# Designing a nanobody against elongation factor 1-gamma

Our target is the GST C-terminal domain of human elongation factor 1-gamma.

Target sequence: TPEAAAQVVQWVSFADSDIVPPASTWVFPTLGIMHHNKQATENAKEEVRRILGLLDAYLKTRTFLVGERVTLADITVVCTLLWLYKQVLEPSFRQAFPNTNRWFLTCINQPQFRAVLGEVKLCEKMAQF

Starting nanobody, numbered sequentially rather than by an antibody scheme: EVQLVESGGGLVQAGGSLRLSCAASGFILSRYFAGWYRQAPGKQRVVVASISARGTTDYPDSVKGRFTISRDNAKNTVYLQMNSLKPEDTAVYYCAKVSTGLGIEIHWGQGTQVTVSS

Backbone model:
């Protein structure tokens, strides 16, 4: 529907504008792509915490981001969060966001995700700089 | 086809300046994280400057204040201005852009040699 399509666009835009910057600031230094700035990393962690909390509250009563099935919204946000979950979101950090974690795991185990991603191993120990 | 072509390297005396250019084709450079990296003989390639899609720049302490990354969107080009060059800045300099999606992909240029003589 037009309403559902508008929601999808909103989530896609949110991923690009709000998630990618702090996710990049945290993860890229662990890969040598970007110089590690201590204050920038701490600010990025806090912004990621805020975003995961927002998602967690939203997903408390929902299986997917828009409607009752996987849409481009889920695909986009999962892909944006993927390297956080693989590189830095160790159990002690991510445990605060059970609904977001459930949603993420639900998505990556869908056939369309598994066909592209294969087995995804979640971070056990936060990547070092 | 994604291509990055560096130019502007050469031989320069210590204390001198050089400006490196990285011309991009096949994509809009300003939409991506981009950076300059260098590899001295026998060393690992390391970042010396980066610029985000939003224009935020960052530098390691070893070059901060001497190197400046900038972008000219009309020319689809990223630059590295290097001032107060030292012999330890001698390296092959690469530009790169970083794409994210299913994973993190780095697209490298072929490199340009910078040699700083004492």
């Amino acid at each position: 529907t037009p309403e559902a399509a508008a929601q999808v666009v909103q989530w896609v835009s949110f991923a690009d504008s709000d998630i990618v910057p702090p996710a990049s600031t945290w993860v890229f230094p662990t890969l040598g792509i970007m110089h590690h700035n201590k204050q920038a990393t701490e600010n990025a962690k806090e912004e990621v915490r805020r975003i995961l909390g927002l998602l967690d509250a939203y997903l408390k009563t929902r299986t997917f981001l828009v409607g009752e099935r996987v849409t481009l919204a889920d695909i986009t946000v999962v892909c944006t969060l993927l390297w956080l979950y693989k590189q830095v979101l160790e159990p002690s950090f991510r445990q605060a966001f059970p609904n977001t974690n459930r949603w993420f795991l639900t998505c990556i185990n869908q056939p369309q995700f598994r066909a592209v991603l294969g087995e995804v191993k979640l971070c056990e120990k936060m990547a070092q700089f | 086809e994604v291509q990055l072509v560096e130019s502007g390297g050469g031989l320069v005396q210590a204390g001198g300046s050089l400006r490196l250019s990285c011309a991009a084709s096949g994509f809009i450079l300003s939409r991506y994280f981009a950076g300059w990296y260098r590899q001295a003989p026998g060393k690992q390639r390391v970042v010396v400057a980066s610029i985000s899609a939003r224009g935020t720049t960052d530098y390691p302490d070893s070059v901060k204040g001497r190197f400046t990354i900038s972008r000219d969107n009309a020319k689809n080009t990223v630059y590295l201005q290097m001032n107060s060059l030292k012999p330890e800045d001698t390296a092959v300099y690469y530009c790169a852009k970083v794409s994210t999606g299913l994973g993190i992909e780095i697209h490298w240029g072929q490199g340009t040699q910078v040699t700083v003589s004492s």

Every structure and binding outcome we discuss is a computed prediction, and nothing has been measured.

## 1. S30R+D58E

We begin with S30R+D58E in the binder, and the calculation favors it. Position 30, in CDR1, has no lasting contact before or after. In CDR2, D58 hydrogen-bonds to target H35, whereas the longer E58 lies against target M34 and hydrogen-bonds to N37. Binder R54 also picks up target P21 and the S17 backbone. The glutamate looks like the more direct contributor, but the mutations arrive together, and we keep both.

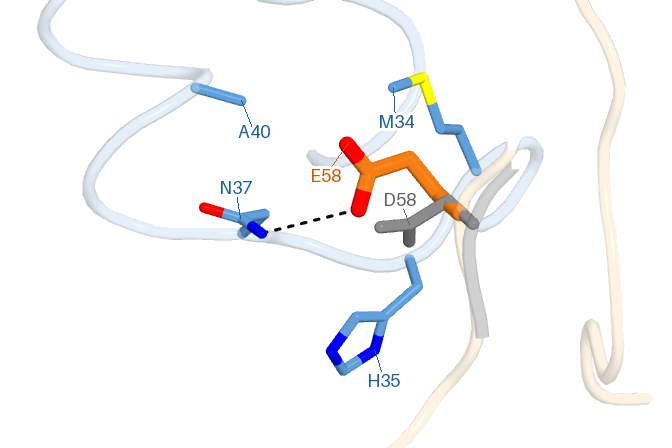
D58E beside target M34, H35 and N37, with the old side chain gray, the new one orange and target residues blue. Throughout, dashed lines are the polar contacts of just the one model drawn; the description keeps to bonds found in a majority of the models.

## 2. A53K+V98I

With A53K+V98I, predicted affinity is essentially unchanged. In CDR2, K53 makes a salt bridge to target D16, where alanine had no partner. In CDR3, I98 touches target F28 and I33, just as valine does. Meanwhile, binder R54 loses target P21 and binder E58 loses target N37, perhaps offsetting the new bridge. We keep neither mutation.

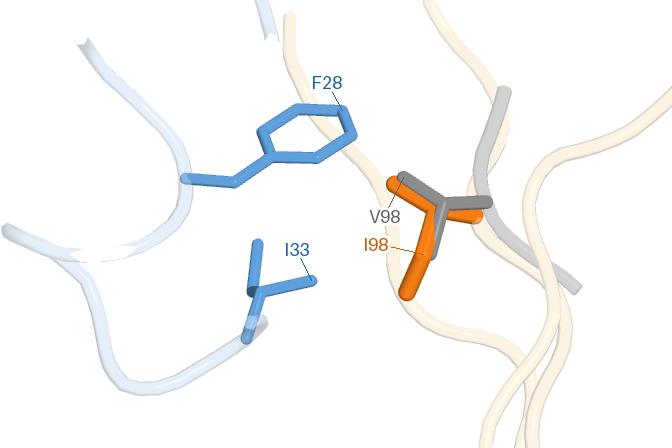
V98I with target F28 and I33.

## 3. A53K+T100L

Next comes A53K+T100L, which is expected to help slightly. K53 again pairs with target D16. In CDR3, T100 touches only target F28, while leucine also reaches A23 and W83, a nonpolar patch that plausibly suits a greasier side chain. Binder R54 adds a salt bridge to target E47, and binder L102 gains target C79 and a hydrogen bond from its own backbone to W83. Both mutations join the best design so far.

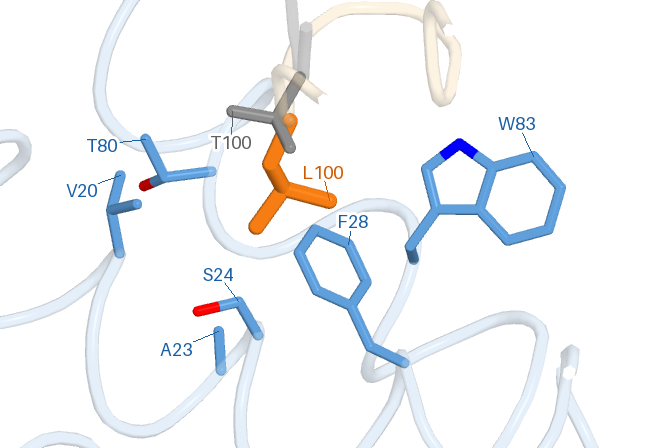
T100L among target A23, S24, F28 and W83.

## 4. V98I+G103R

V98I+G103R is slightly disfavored. Position 98 keeps its partners, and CDR3 position 103 only grazes target W83 as either glycine or arginine. Despite some gains elsewhere, binder F33, Y37 and V47 all stop resting against target I33, which may account for the dip. We leave this pair behind.

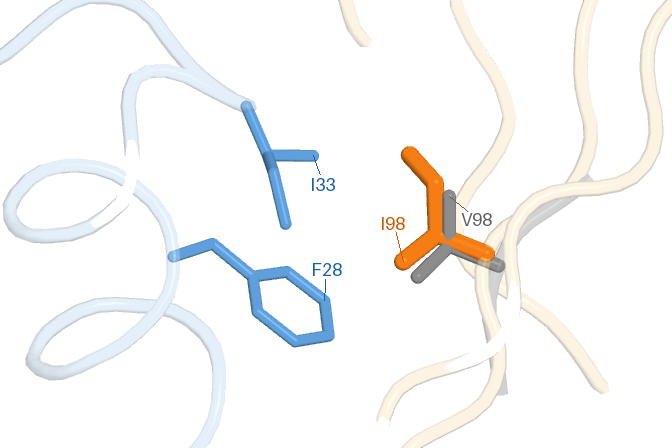
V98I next to target F28 and I33.

## 5. I28T+V98I

For I28T+V98I, predicted affinity is lower. Binder position 28, in CDR1, makes no stable contact either way, and I98 retains target F28 and I33. Binder R31 gains a salt bridge to target D16, but the framework loosens: Y37 and V47 lose packing against target I33, and V47 also loses M34. The effect may be indirect, through the shape of CDR1, and we drop both mutations.

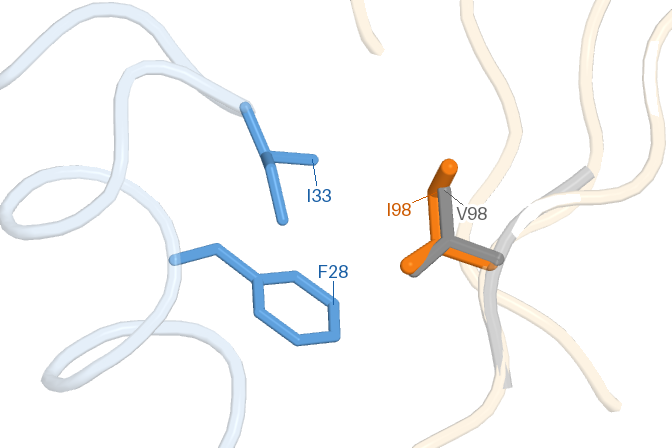
V98I and the target side chains F28 and I33.

## 6. L29I+K53P

L29I+K53P is expected to hurt. Neither residue at CDR1 position 29 holds a target contact, while proline at 53 gives up the salt bridge to target D16. Proline also constrains the backbone, and three binder residues lose packing against target I33. Either mutation could contribute, and neither stays.

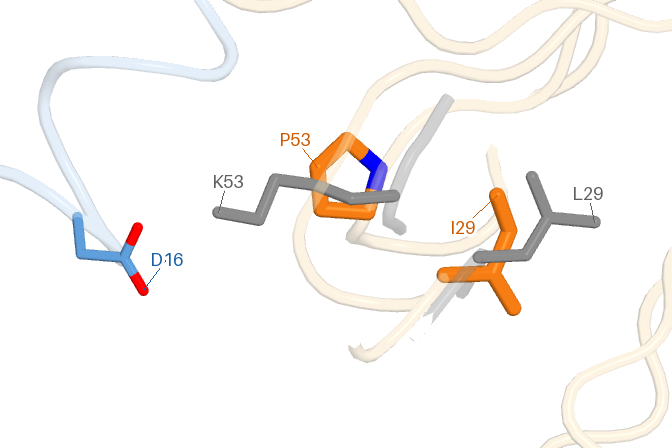
K53P and L29I, shown with target D16.

## 7. R54F+I104W

The calculation disfavors R54F+I104W. In CDR2, phenylalanine still covers target P21, but cannot supply arginine's salt bridge to E47 or its hydrogen bond to the S17 backbone. In CDR3, tryptophan keeps target F28 and W83 but trades L31 and I33 for V20. Binder E58 loses its contacts too. Lost polar bonds are a plausible cost, and we discard the pair.

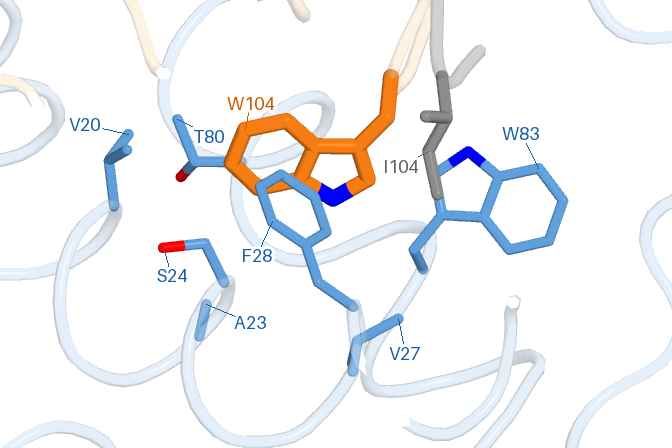
I104W amid target V20, F28 and W83.

## 8. R54L+I104V

Now try R54L+I104V: predicted affinity falls. V104 touches the same target residues as isoleucine, while L54 retains only target P21. The backbone of binder L102 also loses its bond to target W83. Both nonpolar replacements suggest that R54's polar bonds matter, although each comes with a change at 104. The best design so far stands.

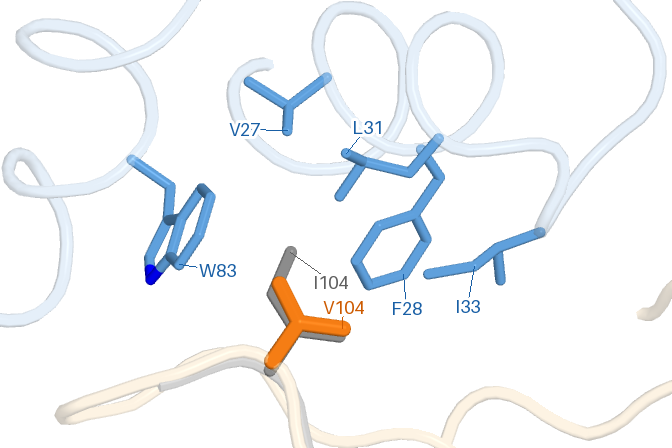
I104V facing target F28, L31, I33 and W83.

## 9. V98W+L102M

V98W+L102M is strongly disfavored. W98 still meets target F28 and I33, while M102, in CDR3, exchanges target C79 for L117. Binder F33 loses target I33 and M34, and binder Y37 loses its packing on I33. Perhaps the bulky tryptophan displaces its neighbors, though methionine may share the blame. We take neither forward.

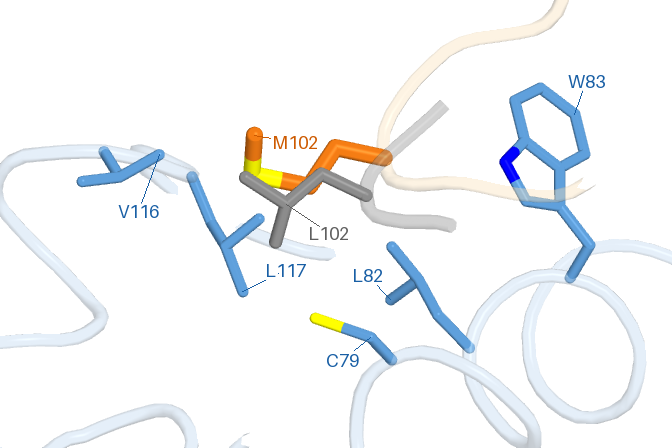
L102M near target C79, W83, V116 and L117.

## 10. S52N+V98I

With S52N+V98I, predicted affinity is higher. In CDR2, N52 just brushes target T25, where serine had no regular contact. I98 keeps target F28 and I33, and binder L100 adds target S24. These small changes do not really explain the gain. V98I brought no benefit in its earlier pairings, so N52 or the combination may matter. We carry both forward.

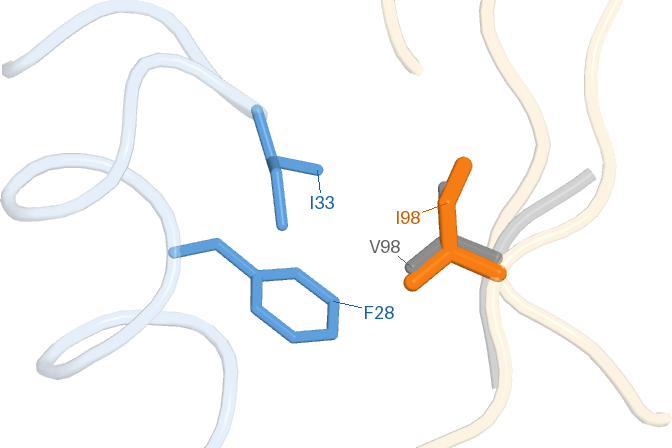
V98I against target F28 and I33.

## 11. N52L+L102M

N52L+L102M is expected to hurt badly. L52 now leans on target M34, and M102 keeps all of leucine's partners. Binder F33, however, leaves target I33 and M34 and picks up P21 and S24. Leucine at 52 may be competing for space around M34, but both steps containing L102M fare poorly, so we cannot clear either mutation. Both are set aside.

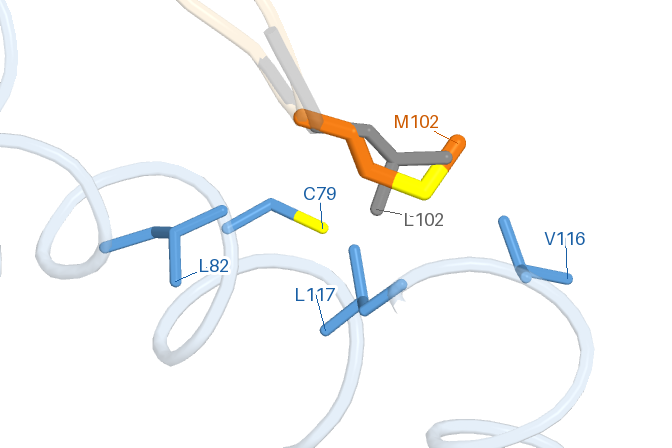
L102M with target C79, V116 and L117.

## 12. K53P+L100T

K53P+L100T gives much lower predicted affinity. Proline loses everything lysine offers: the salt bridge to target D16, a hydrogen bond to that residue's backbone, and contact with P21. Threonine keeps target F28 but loses A23, S24 and W83. Weakening a charged anchor and a nonpolar one together probably explains the large drop, so K53 and L100 stay.

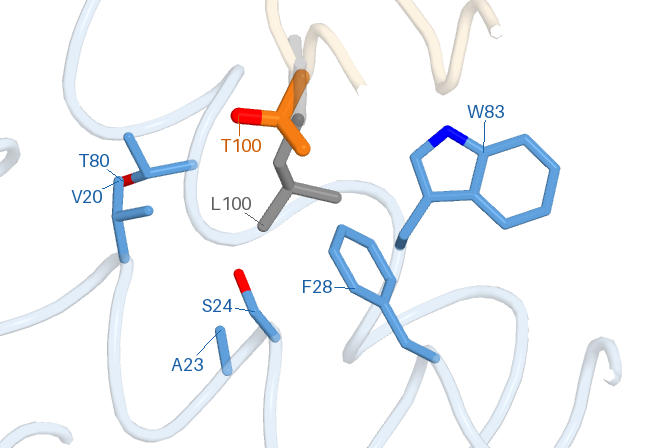
L100T beside target A23, S24, F28 and W83.

## 13. I98M+I104W

The calculation strongly disfavors I98M+I104W. Yet M98 adds target W83, and W104 gains target V27, I33 and Q87 while losing F28. Elsewhere, binder E58 loses its hydrogen bond to target N37. Touching more residues need not mean fitting better, and these side chains may be too long or bulky here. We retain both isoleucines.

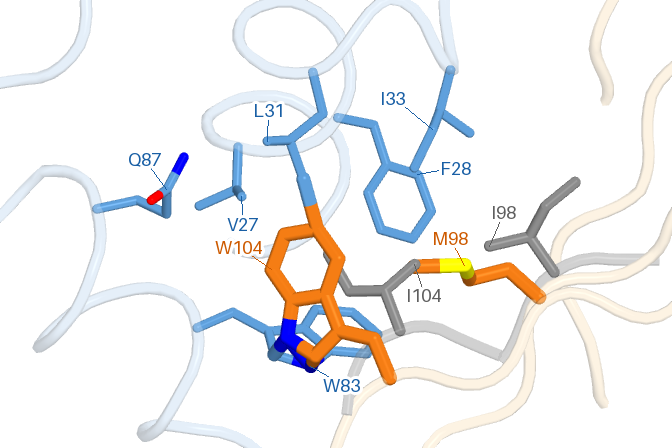
I104W and I98M around target F28, L31, I33, W83 and Q87.

## 14. S50D+L100M

Predicted affinity drops sharply with S50D+L100M. In CDR2, S50 only skims target M34, whereas aspartate rests on it and hydrogen-bonds to the H35 backbone. M100 loses target S24, and binder F33 and Y37 lose packing against target I33. Placing a charge beside a nonpolar residue may cost more than the bond repays, and methionine's flexibility could add to that. Neither mutation is kept.

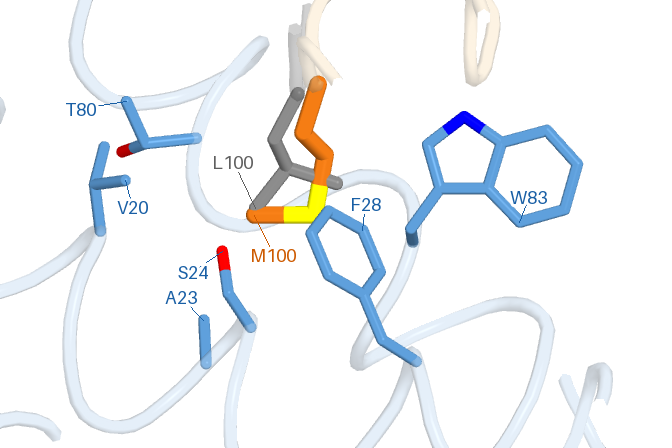
L100M alongside target A23, S24, F28 and W83.

## 15. F33M+K53H

F33M+K53H is expected to hurt considerably. In CDR1, M33 holds target F28 and M34 but loses I33. Histidine, shorter than lysine and usually neutral, keeps target P21 but neither bond to D16. Binder R31 bridges to D16 instead, apparently without making up for the combined losses. We stay with the best design so far.

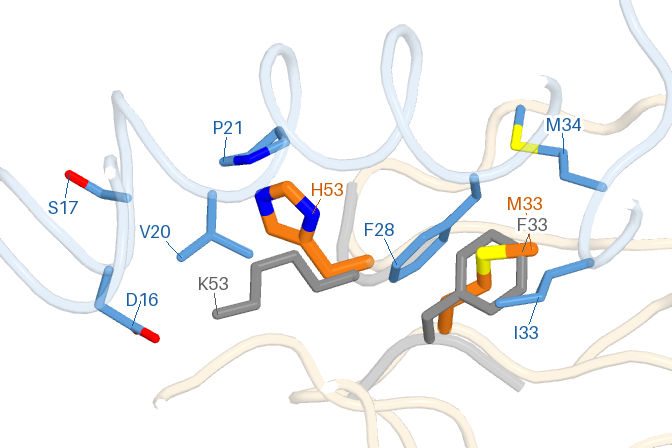
F33M and K53H with target D16, P21, F28, I33 and M34.

## 16. E58D+L100T

E58D+L100T is heavily disfavored by the calculation. D58 hydrogen-bonds to target H35 and N37 but loses M34, and T100 again touches only target F28. Binder L102 also loses target C79. Since position 58 remains hydrogen-bonded, lost nonpolar packing seems the likelier cause. We reject both reversions.

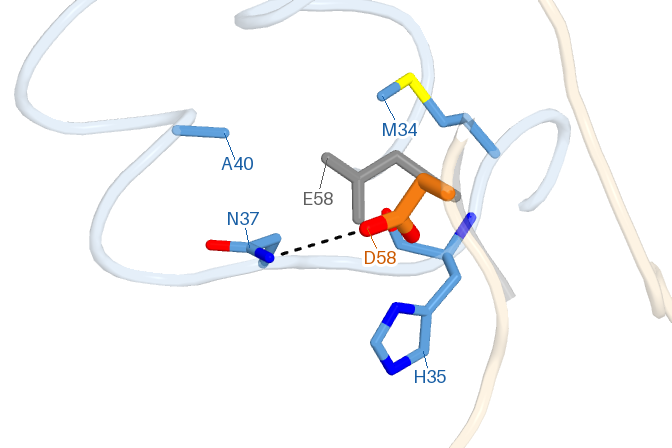
E58D near target M34, H35 and N37.

## What this target wants

The overall best design comes from step 10. It carries S30R+S52N+A53K+D58E+V98I+T100L, has a confidently modelled interface, and shows far higher predicted affinity than the start.

Final sequence: EVQLVESGGGLVQAGGSLRLSCAASGFILRRYFAGWYRQAPGKQRVVVASINKRGTTEYPDSVKGRFTISRDNAKNTVYLQMNSLKPEDTAVYYCAKISLGLGIEIHWGQGTQVTVSS

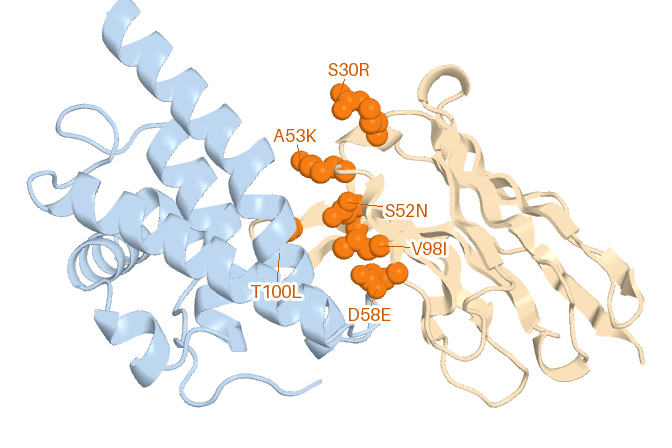
The final complex, with the target pale blue, the binder pale orange and the mutated side chains as orange spheres.

The predictions favor medium-sized, branched nonpolar side chains in CDR3. Binder I98, L100, I104 and I106 cover the patch formed by target F28, I33 and W83, while binder L102 reaches target C79, V116 and L117. The binder's aromatic F33 and Y37, with V47 and P60, hold the target loop from I33 to H35.

In CDR2, they favor long, charged side chains: K53 for target D16, R54 for target E47 and the S17 backbone, and E58 for target M34 and N37. Binder R30 and N52 come along without a clear contact role.

They disfavor designs that remove the positive charge at 53 or 54, return 100 to threonine, or put tryptophan or methionine into the CDR3 positions tried. Many disfavored designs also lose packing on target I33, so watch that loop even when mutating elsewhere. Because every step changes two residues, these individual preferences remain inferences.